Q: The target is a Burkholderiales protein with a PIN domain, predicted to bind nucleic acids.

Its sequence is: MSGSSLRGIRLRLVLDTNVVVSGLLWGGHARRLLELALTDTIALYSSPVLVDELSQTLHYAKLTKRITALQTTAQALVAHYSAMVTLVVPQQVPRVIAKDADDDQVLACAVEARAHLIASGDQHLHSLGGNYLGVRIVTPAEAAGLLETP

The starting design, a 72-residue minibinder, is: MEEKKERLAELFRKHRPDFAREAEEEYREHGEDAAMFMMLEYIIPNPDVPAEIRELFYEILRRKLREYLARN

This is the structural model for those sequences.
């Protein structure tokens, strides 16, 4: 069965944009995280800024062919994902990752949501040592492994 | 599903007839996905949207995502 929650606690996650795109367009552990959210096994959080980033990313010309092959649209995918997450609005977005302002948005979202995990493959986020203000930073594979183990 | 979409349209026409008309035009010109995205952009920042509209809209979107993941 579903041993996704420790002692009935539903884990709160934030996914970076690349993880969301991977789950929507390709699959793997990222897709598994989306599936767990649809069954309410985990709670996904995002923010209006991160949803806007997802929308911009899904409109990149290099993804048009894949999205068309999947018989969907960027607009549909953004809408579907937005309906699955709980949105929070960080009151401040500190500069933590000098090289990537989008990473700062992920961190701020996770803190505001009081998330347990950030799922990301981004080495800049992982360079923080796997923890930011009590939020663990893990890969999608690590997140899926934690949630699939009874 | 079509029954829920019709109910959503009815509720939205009652709540904001001007916006509902624009969303219906978007549907006709650019399809369902464009209209749903337009509705999402209205709903996300607006705390005054009636709960029945928000819940029904998100239920429709989550069902569509399940269908999408199942076929792809």

Where does the binder sit?

A: Its third and fourth helices lie on a mostly helical surface that includes target L24, R31 to L38, and L70 to L87. All structures here are computed rather than measured, as is every verdict on whether a mutation strengthens, weakens or maintains binding.

Q: Call the best design so far the parent. Mutated residues are always the binder's, and those they contact are the target's. The first trial makes R62K and L69F in helix 4. R62 touches target L38 and A83, hydrogen-bonding to the A83 backbone, and L69 touches R31. Is binding gained or reduced?

A: Gained, in the prediction, so both carry forward. K62 loses the hydrogen bond, while F69 spreads across target R31, L34, E35 and L38. That wider coverage may help, but this trial cannot separate the two mutations.

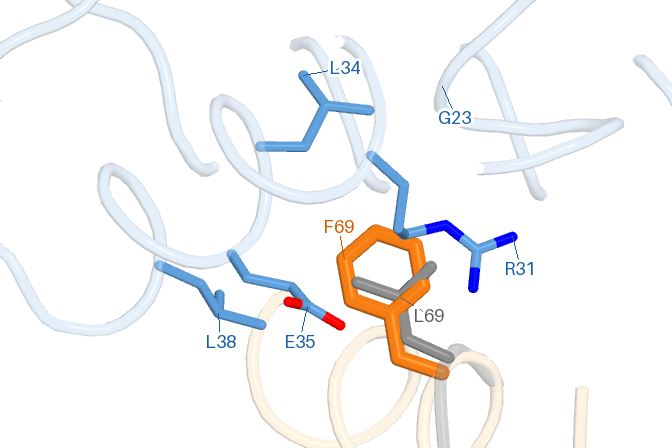
L69F near target R31, L34, E35 and L38, with the old side chain gray, the new one orange and target residues blue. These views use one predicted model apiece and draw its polar contacts as dashes; the text goes by what most predictions agree on, which may be fewer bonds.

Q: L61, in helix 4, rests on target A79 and A83. Following L61Q, how does the binder compare with the parent?

A: It is predicted to bind far better and becomes the parent. Q61 keeps both alanine contacts and adds a hydrogen bond to target H80. Glutamine probably suits the spot because its stem can pack while its amide reaches a polar partner.

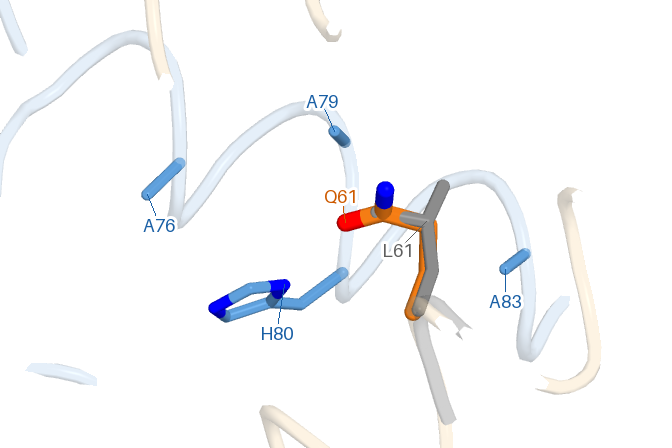
L61Q beside target A76, A79, H80 and A83.

Q: Next come Q61T, at that same position, and N72M. The terminal N72 touches target L70 and hydrogen-bonds to its backbone. Better, worse or tie?

A: Far worse, as modelled. T61 loses target A83 and bonds to H80 only through backbone, while M72 moves to L25 and W26. Either lost side-chain hydrogen bond could contribute.

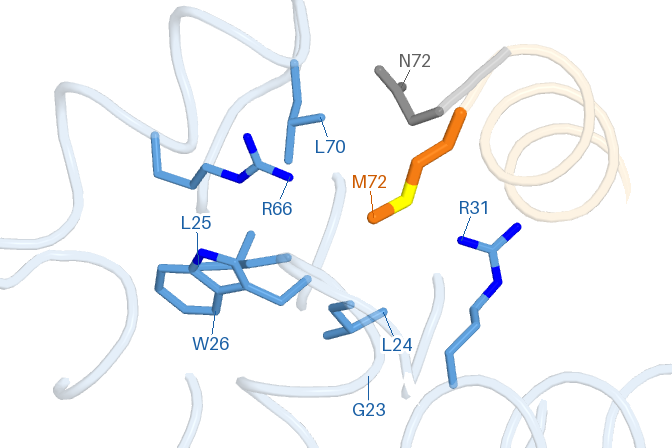
N72M with target L25, W26 and L70 among its surroundings.

Q: F37, in helix 3, lies against target Q75 and V78. In helix 4, L65 touches L38, H80 and M84, and Y68 meets L70, T72 and L77 while hydrogen-bonding to the L24 backbone. Is binding gained or reduced with F37W, L65T and Y68L?

A: Predicted binding is sharply reduced. W37 keeps its partners and T65 bonds to target H80, but binder Q61 loses its own bond there. L68 only grazes the target and has no hydroxyl to offer L24. I suspect helix 4, though no mutation is isolated.

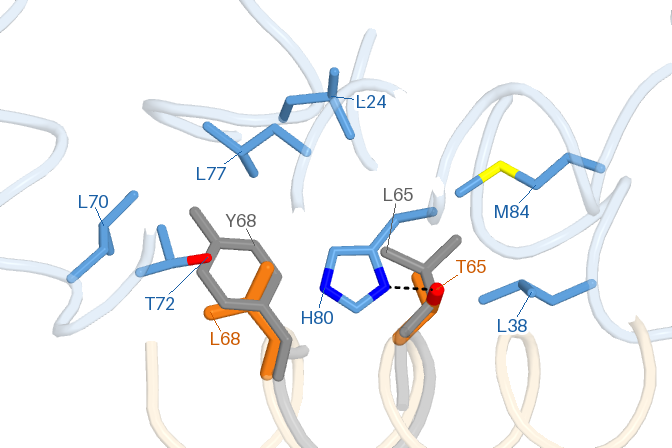
L65T and Y68L amid target L24, L38, L70, L77 and H80.

Q: M36, in helix 3, has no lasting target contact. How does M36A compare with the parent?

A: It is expected to bind comparably, so the parent stays. A36 also makes no stable contact, suggesting that this side chain adds little to the interface.

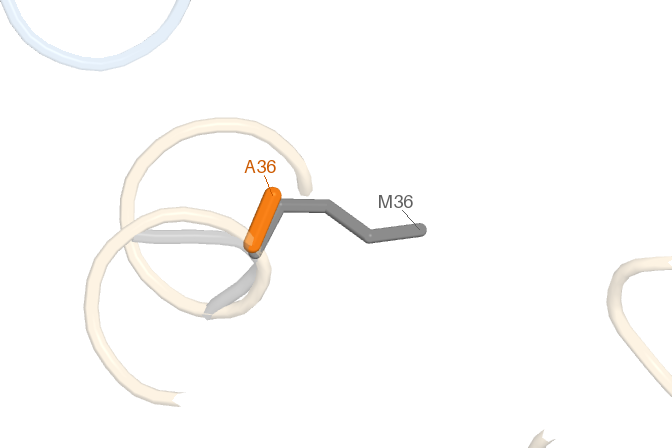
M36A, with no target residue near enough to draw.

Q: In helix 3, L40 touches target V78, A79 and S82, and I44 touches P48 and L87. F69 covers R31, L34, E35 and L38. How would you tag L40F, I44F and F69L together: better, worse or tie?

A: Worse, by a large computed margin. F40 keeps its partners and F44 adds target V51, while L69 retains only R31. The new rings may fit poorly, or the lost coverage may matter.

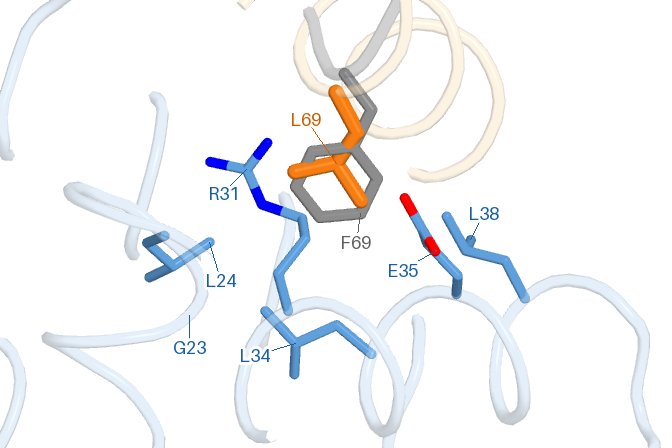
F69L facing target R31, L34, E35 and L38.

Q: A34, in helix 3, grazes target Q75. L40 sits on V78, A79 and S82, and Y68 links the L24 backbone with L70, T72 and L77. Do A34P, L40K and Y68R gain or reduce binding?

A: They greatly reduce predicted binding, and the binder can no longer be placed reliably. Proline may disrupt the helix, and two charges may be unwelcome on largely nonpolar patches.

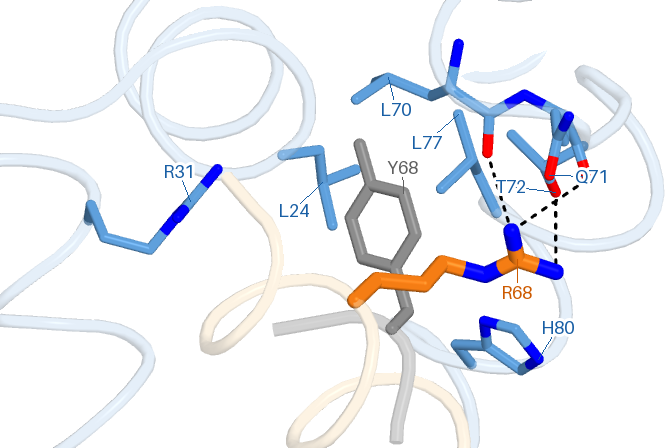
Y68R with target L24, L70, T72 and L77.

Q: Y58, in helix 4, touches target A83; L65 touches L38, H80 and M84; and N72 bonds to the L70 backbone. Following Y58I, L65W and N72L, how does the binder compare?

A: It is predicted to bind worse than the parent. I58 keeps target A83, W65 adds L24, L34 and Y81, and L72 touches R31 and L70 without the hydrogen bond. The added contacts apparently fail to offset a cost, perhaps crowding or that missing bond.

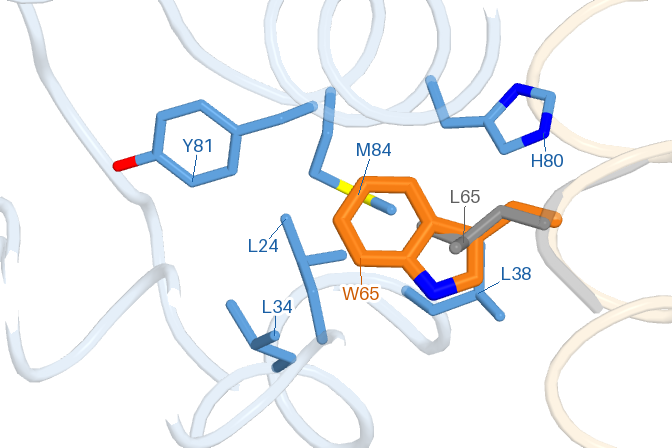
L65W among target L24, L34, L38, H80, Y81 and M84.

Q: D33, in helix 3, hydrogen-bonds to target T73 and touches A76, while Q61 bonds to H80. Is D33S with Q61V better, worse or a tie?

A: Much worse, by prediction. S33 keeps only target A76. V61 still touches A79 and A83 but bonds to H80 only through backbone. This fits a role for glutamine's amide, although losing T73 may also count.

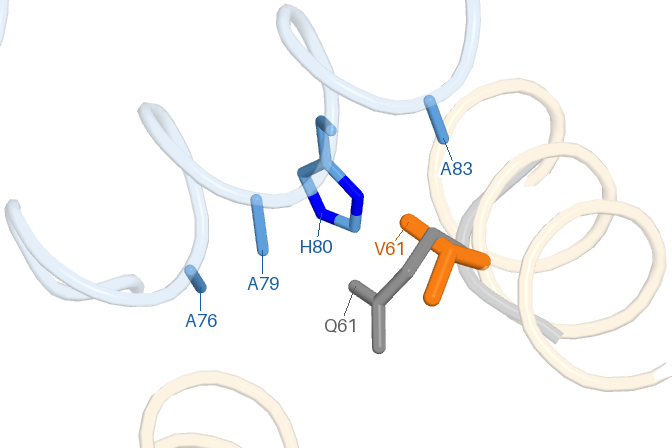
Q61V beside target A76, A79, H80 and A83.

Q: F37 lies against target Q75 and V78. Is binding gained or reduced with F37E alone?

A: Modelled binding is heavily reduced. E37 keeps target Q75 but loses V78, probably because a carboxylate is a poor partner for valine's nonpolar surface.

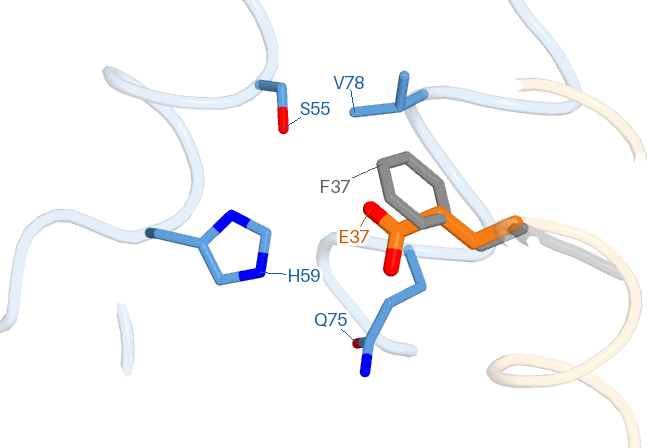
F37E near target S55, H59, Q75 and V78.

Q: F37Y alters the same ring, and comes with R66K in helix 4, where R66 touches target L38. How does this variant compare with the parent?

A: Its predicted binding is comparable, and neither mutation is kept. K66 still touches target L38, and Y37 retains Q75 and V78 while adding a hydrogen bond to S55. That bond may merely replace one with water.

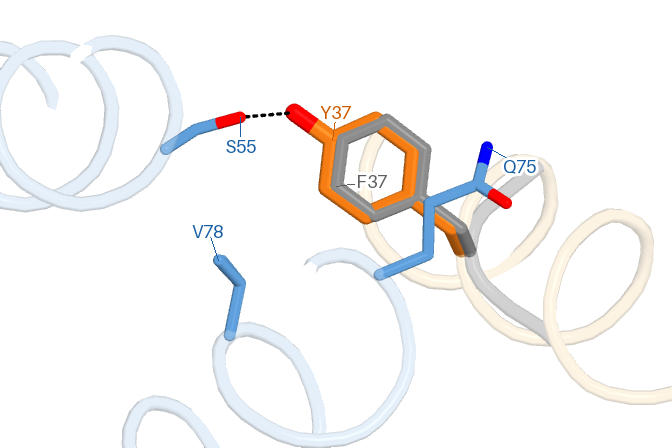
F37Y near target S55, Q75 and V78.

Q: F37Q also replaces the ring on target Q75 and V78. Better, worse or tie?

A: Worse, as computed. Q37 hydrogen-bonds to target Q75 but loses V78. Nonpolar contact seems to be worth more here than an added polar bond.

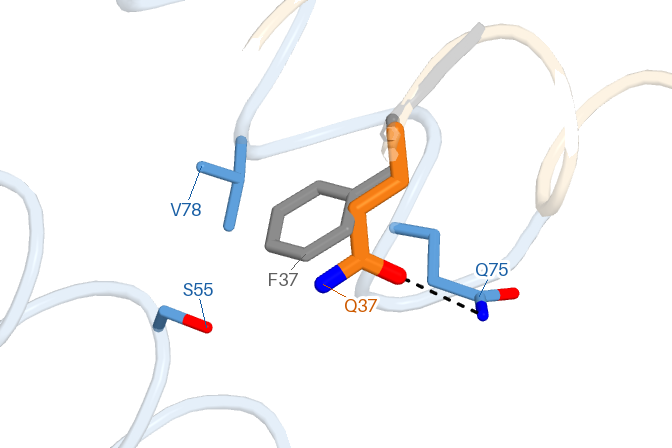
F37Q near target S55, Q75 and V78.

Q: F12, in helix 1, has no stable target contact. L40 touches target V78, A79 and S82, and Y58 touches A83. Is binding gained or reduced with F12W, L40A and Y58R?

A: Gained, according to the prediction, and all three enter the parent. R58 forms a salt bridge with target D40 and hydrogen-bonds to the backbones of A83 and M84. A40 keeps only A79, W12 stays off the interface, and binder F57 now meets A83. Arginine's new bonds are a plausible cause, but the mutations share the credit.

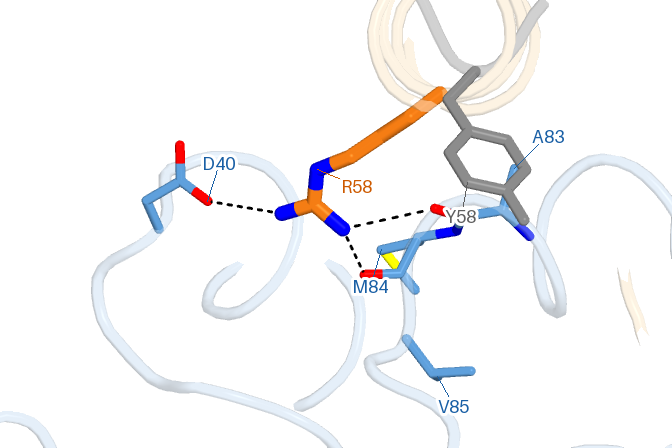
Y58R with target D40, A83, M84 and V85.

Q: I44 now touches target P48, S82 and L87. Following I44A, how does the binder compare with this parent?

A: It is modelled as binding comparably, and I44 stays. A44 only brushes those three residues, so their packing appears dispensable.

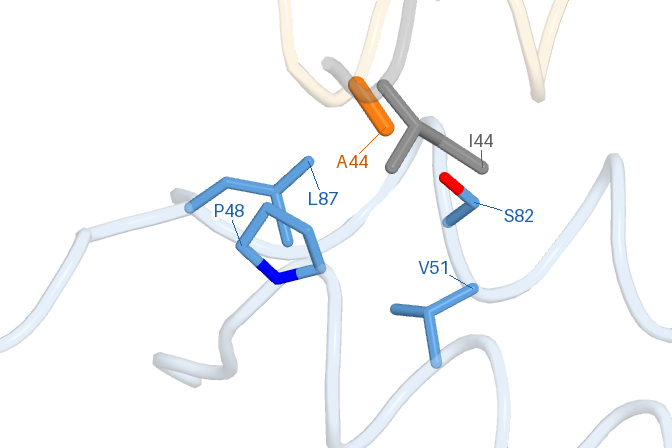
I44A opposite target P48, V51, S82 and L87.

Q: F57, in helix 4, rests on target A83. Which tag fits F57V: better, worse or tie?

A: Worse, in the prediction. V57 scarcely reaches target A83, and binder D33 loses its bond to T73. The ring may both cover the alanine and help position the binder's helices.

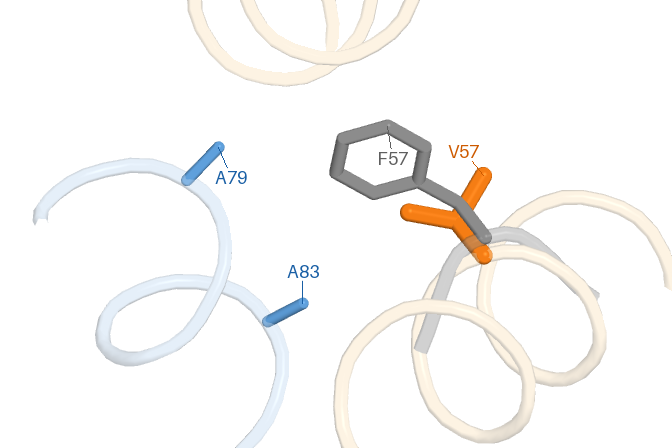
F57V beside target A79 and A83.

Q: F37 touches target Q75 and V78, and R71, in helix 4, hydrogen-bonds to the Q71 backbone. Is binding gained or reduced with F37M and R71H?

A: Neither; predicted binding is about unchanged, and the parent stays. M37 keeps both partners, while H71 has no lasting contact. A flexible nonpolar chain can apparently stand in for the ring, and the lost bond seems minor.

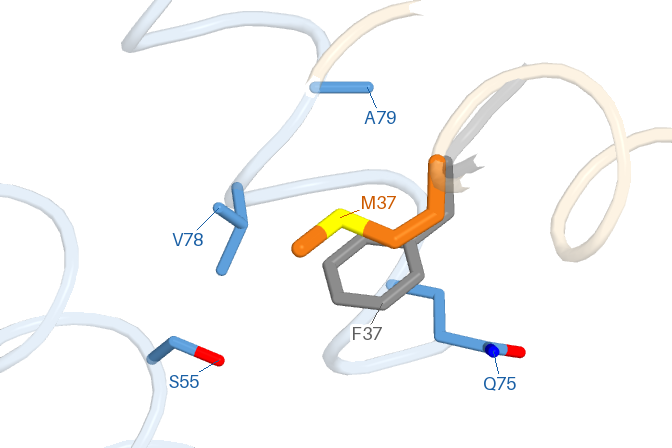
F37M near target S55, Q75, V78 and A79.

Q: F69 now covers target L24, R31, L34, E35 and L38. How does F69L alone compare with the parent?

A: It is expected to bind comparably, and F69 stays. L69 retains only target R31, to which binder N72 gains a backbone hydrogen bond. The ring's broad coverage thus seems unnecessary in this parent, which points suspicion at L40F and I44F in the earlier triple mutant.

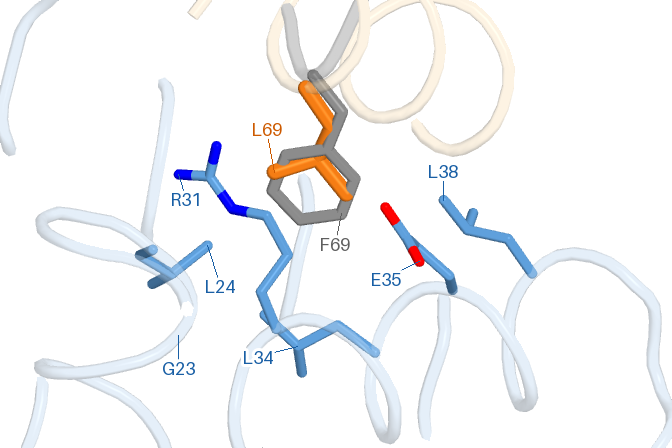
F69L alongside target L24, R31, L34, E35 and L38.

Q: A34 only skims target Q75. Is A34Y better, worse or a tie?

A: Far worse, as modelled. Y34 also just skims Q75, and contacts shift around binder I44 and P45. These small changes do not explain so large a drop.

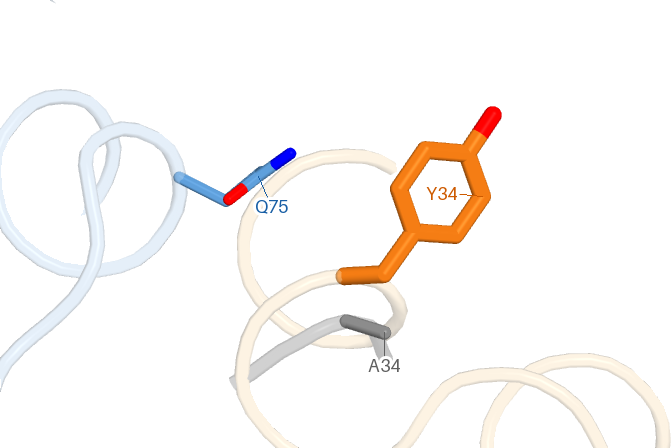
A34Y beside target Q75.

Q: With A34 skimming target Q75, and L65 on L38, H80 and M84, is binding gained or reduced by A34G and L65F?

A: Neither; computed binding is about the same, so they are not kept. G34 still grazes target Q75, and F65 adds L24 while binder F69 loses it. The packing may simply be redistributed.

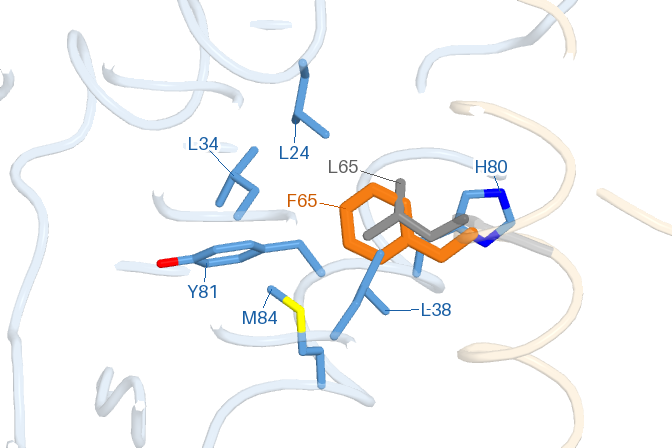
L65F among target L24, L34, L38, H80, Y81 and M84.

Q: Which design is best overall?

A: The one carrying F12W, L40A, Y58R, L61Q, R62K and L69F. It is predicted to bind far better than the start, with a confidently modelled interface.

Its sequence is: MEEKKERLAELWRKHRPDFAREAEEEYREHGEDAAMFMMAEYIIPNPDVPAEIRELFREIQKRKLREYFARN

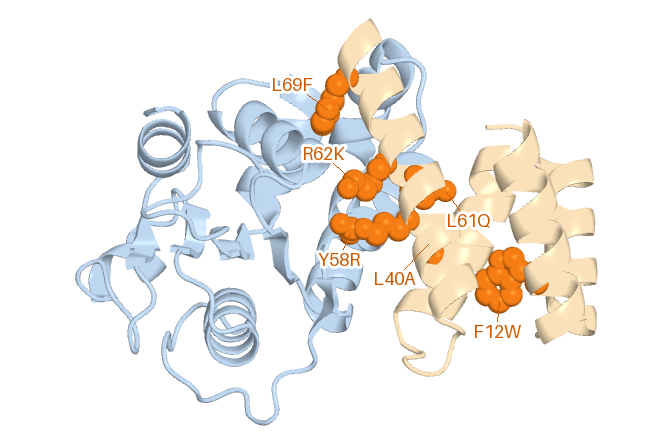
The final complex, with the target pale blue, the binder pale orange and side chains that differ from the start as orange spheres.

Q: What does this target want from a binder?

A: The predictions favor nonpolar packing combined with well-placed polar groups. The clearest preferences are glutamine at binder position 61, bonding to target H80, and a sizeable hydrophobic side chain at 37 that reaches target V78, whether phenylalanine, tyrosine or methionine. Phenylalanine is also preferred to valine at 57, over target A83.

With less certainty, because those mutations came in groups, they favor binder R58 near target D40, binder D33 bonding to target T73, binder Y68 reaching the backbone of target L24, and leucine or phenylalanine at 65. Binder positions 44 and 69 each tolerate a smaller side chain.

The predictions argue against glutamate or glutamine at 37 and tyrosine at 34. More tentatively, they disfavor short branched residues at 61 and paired phenylalanines at 40 and 44.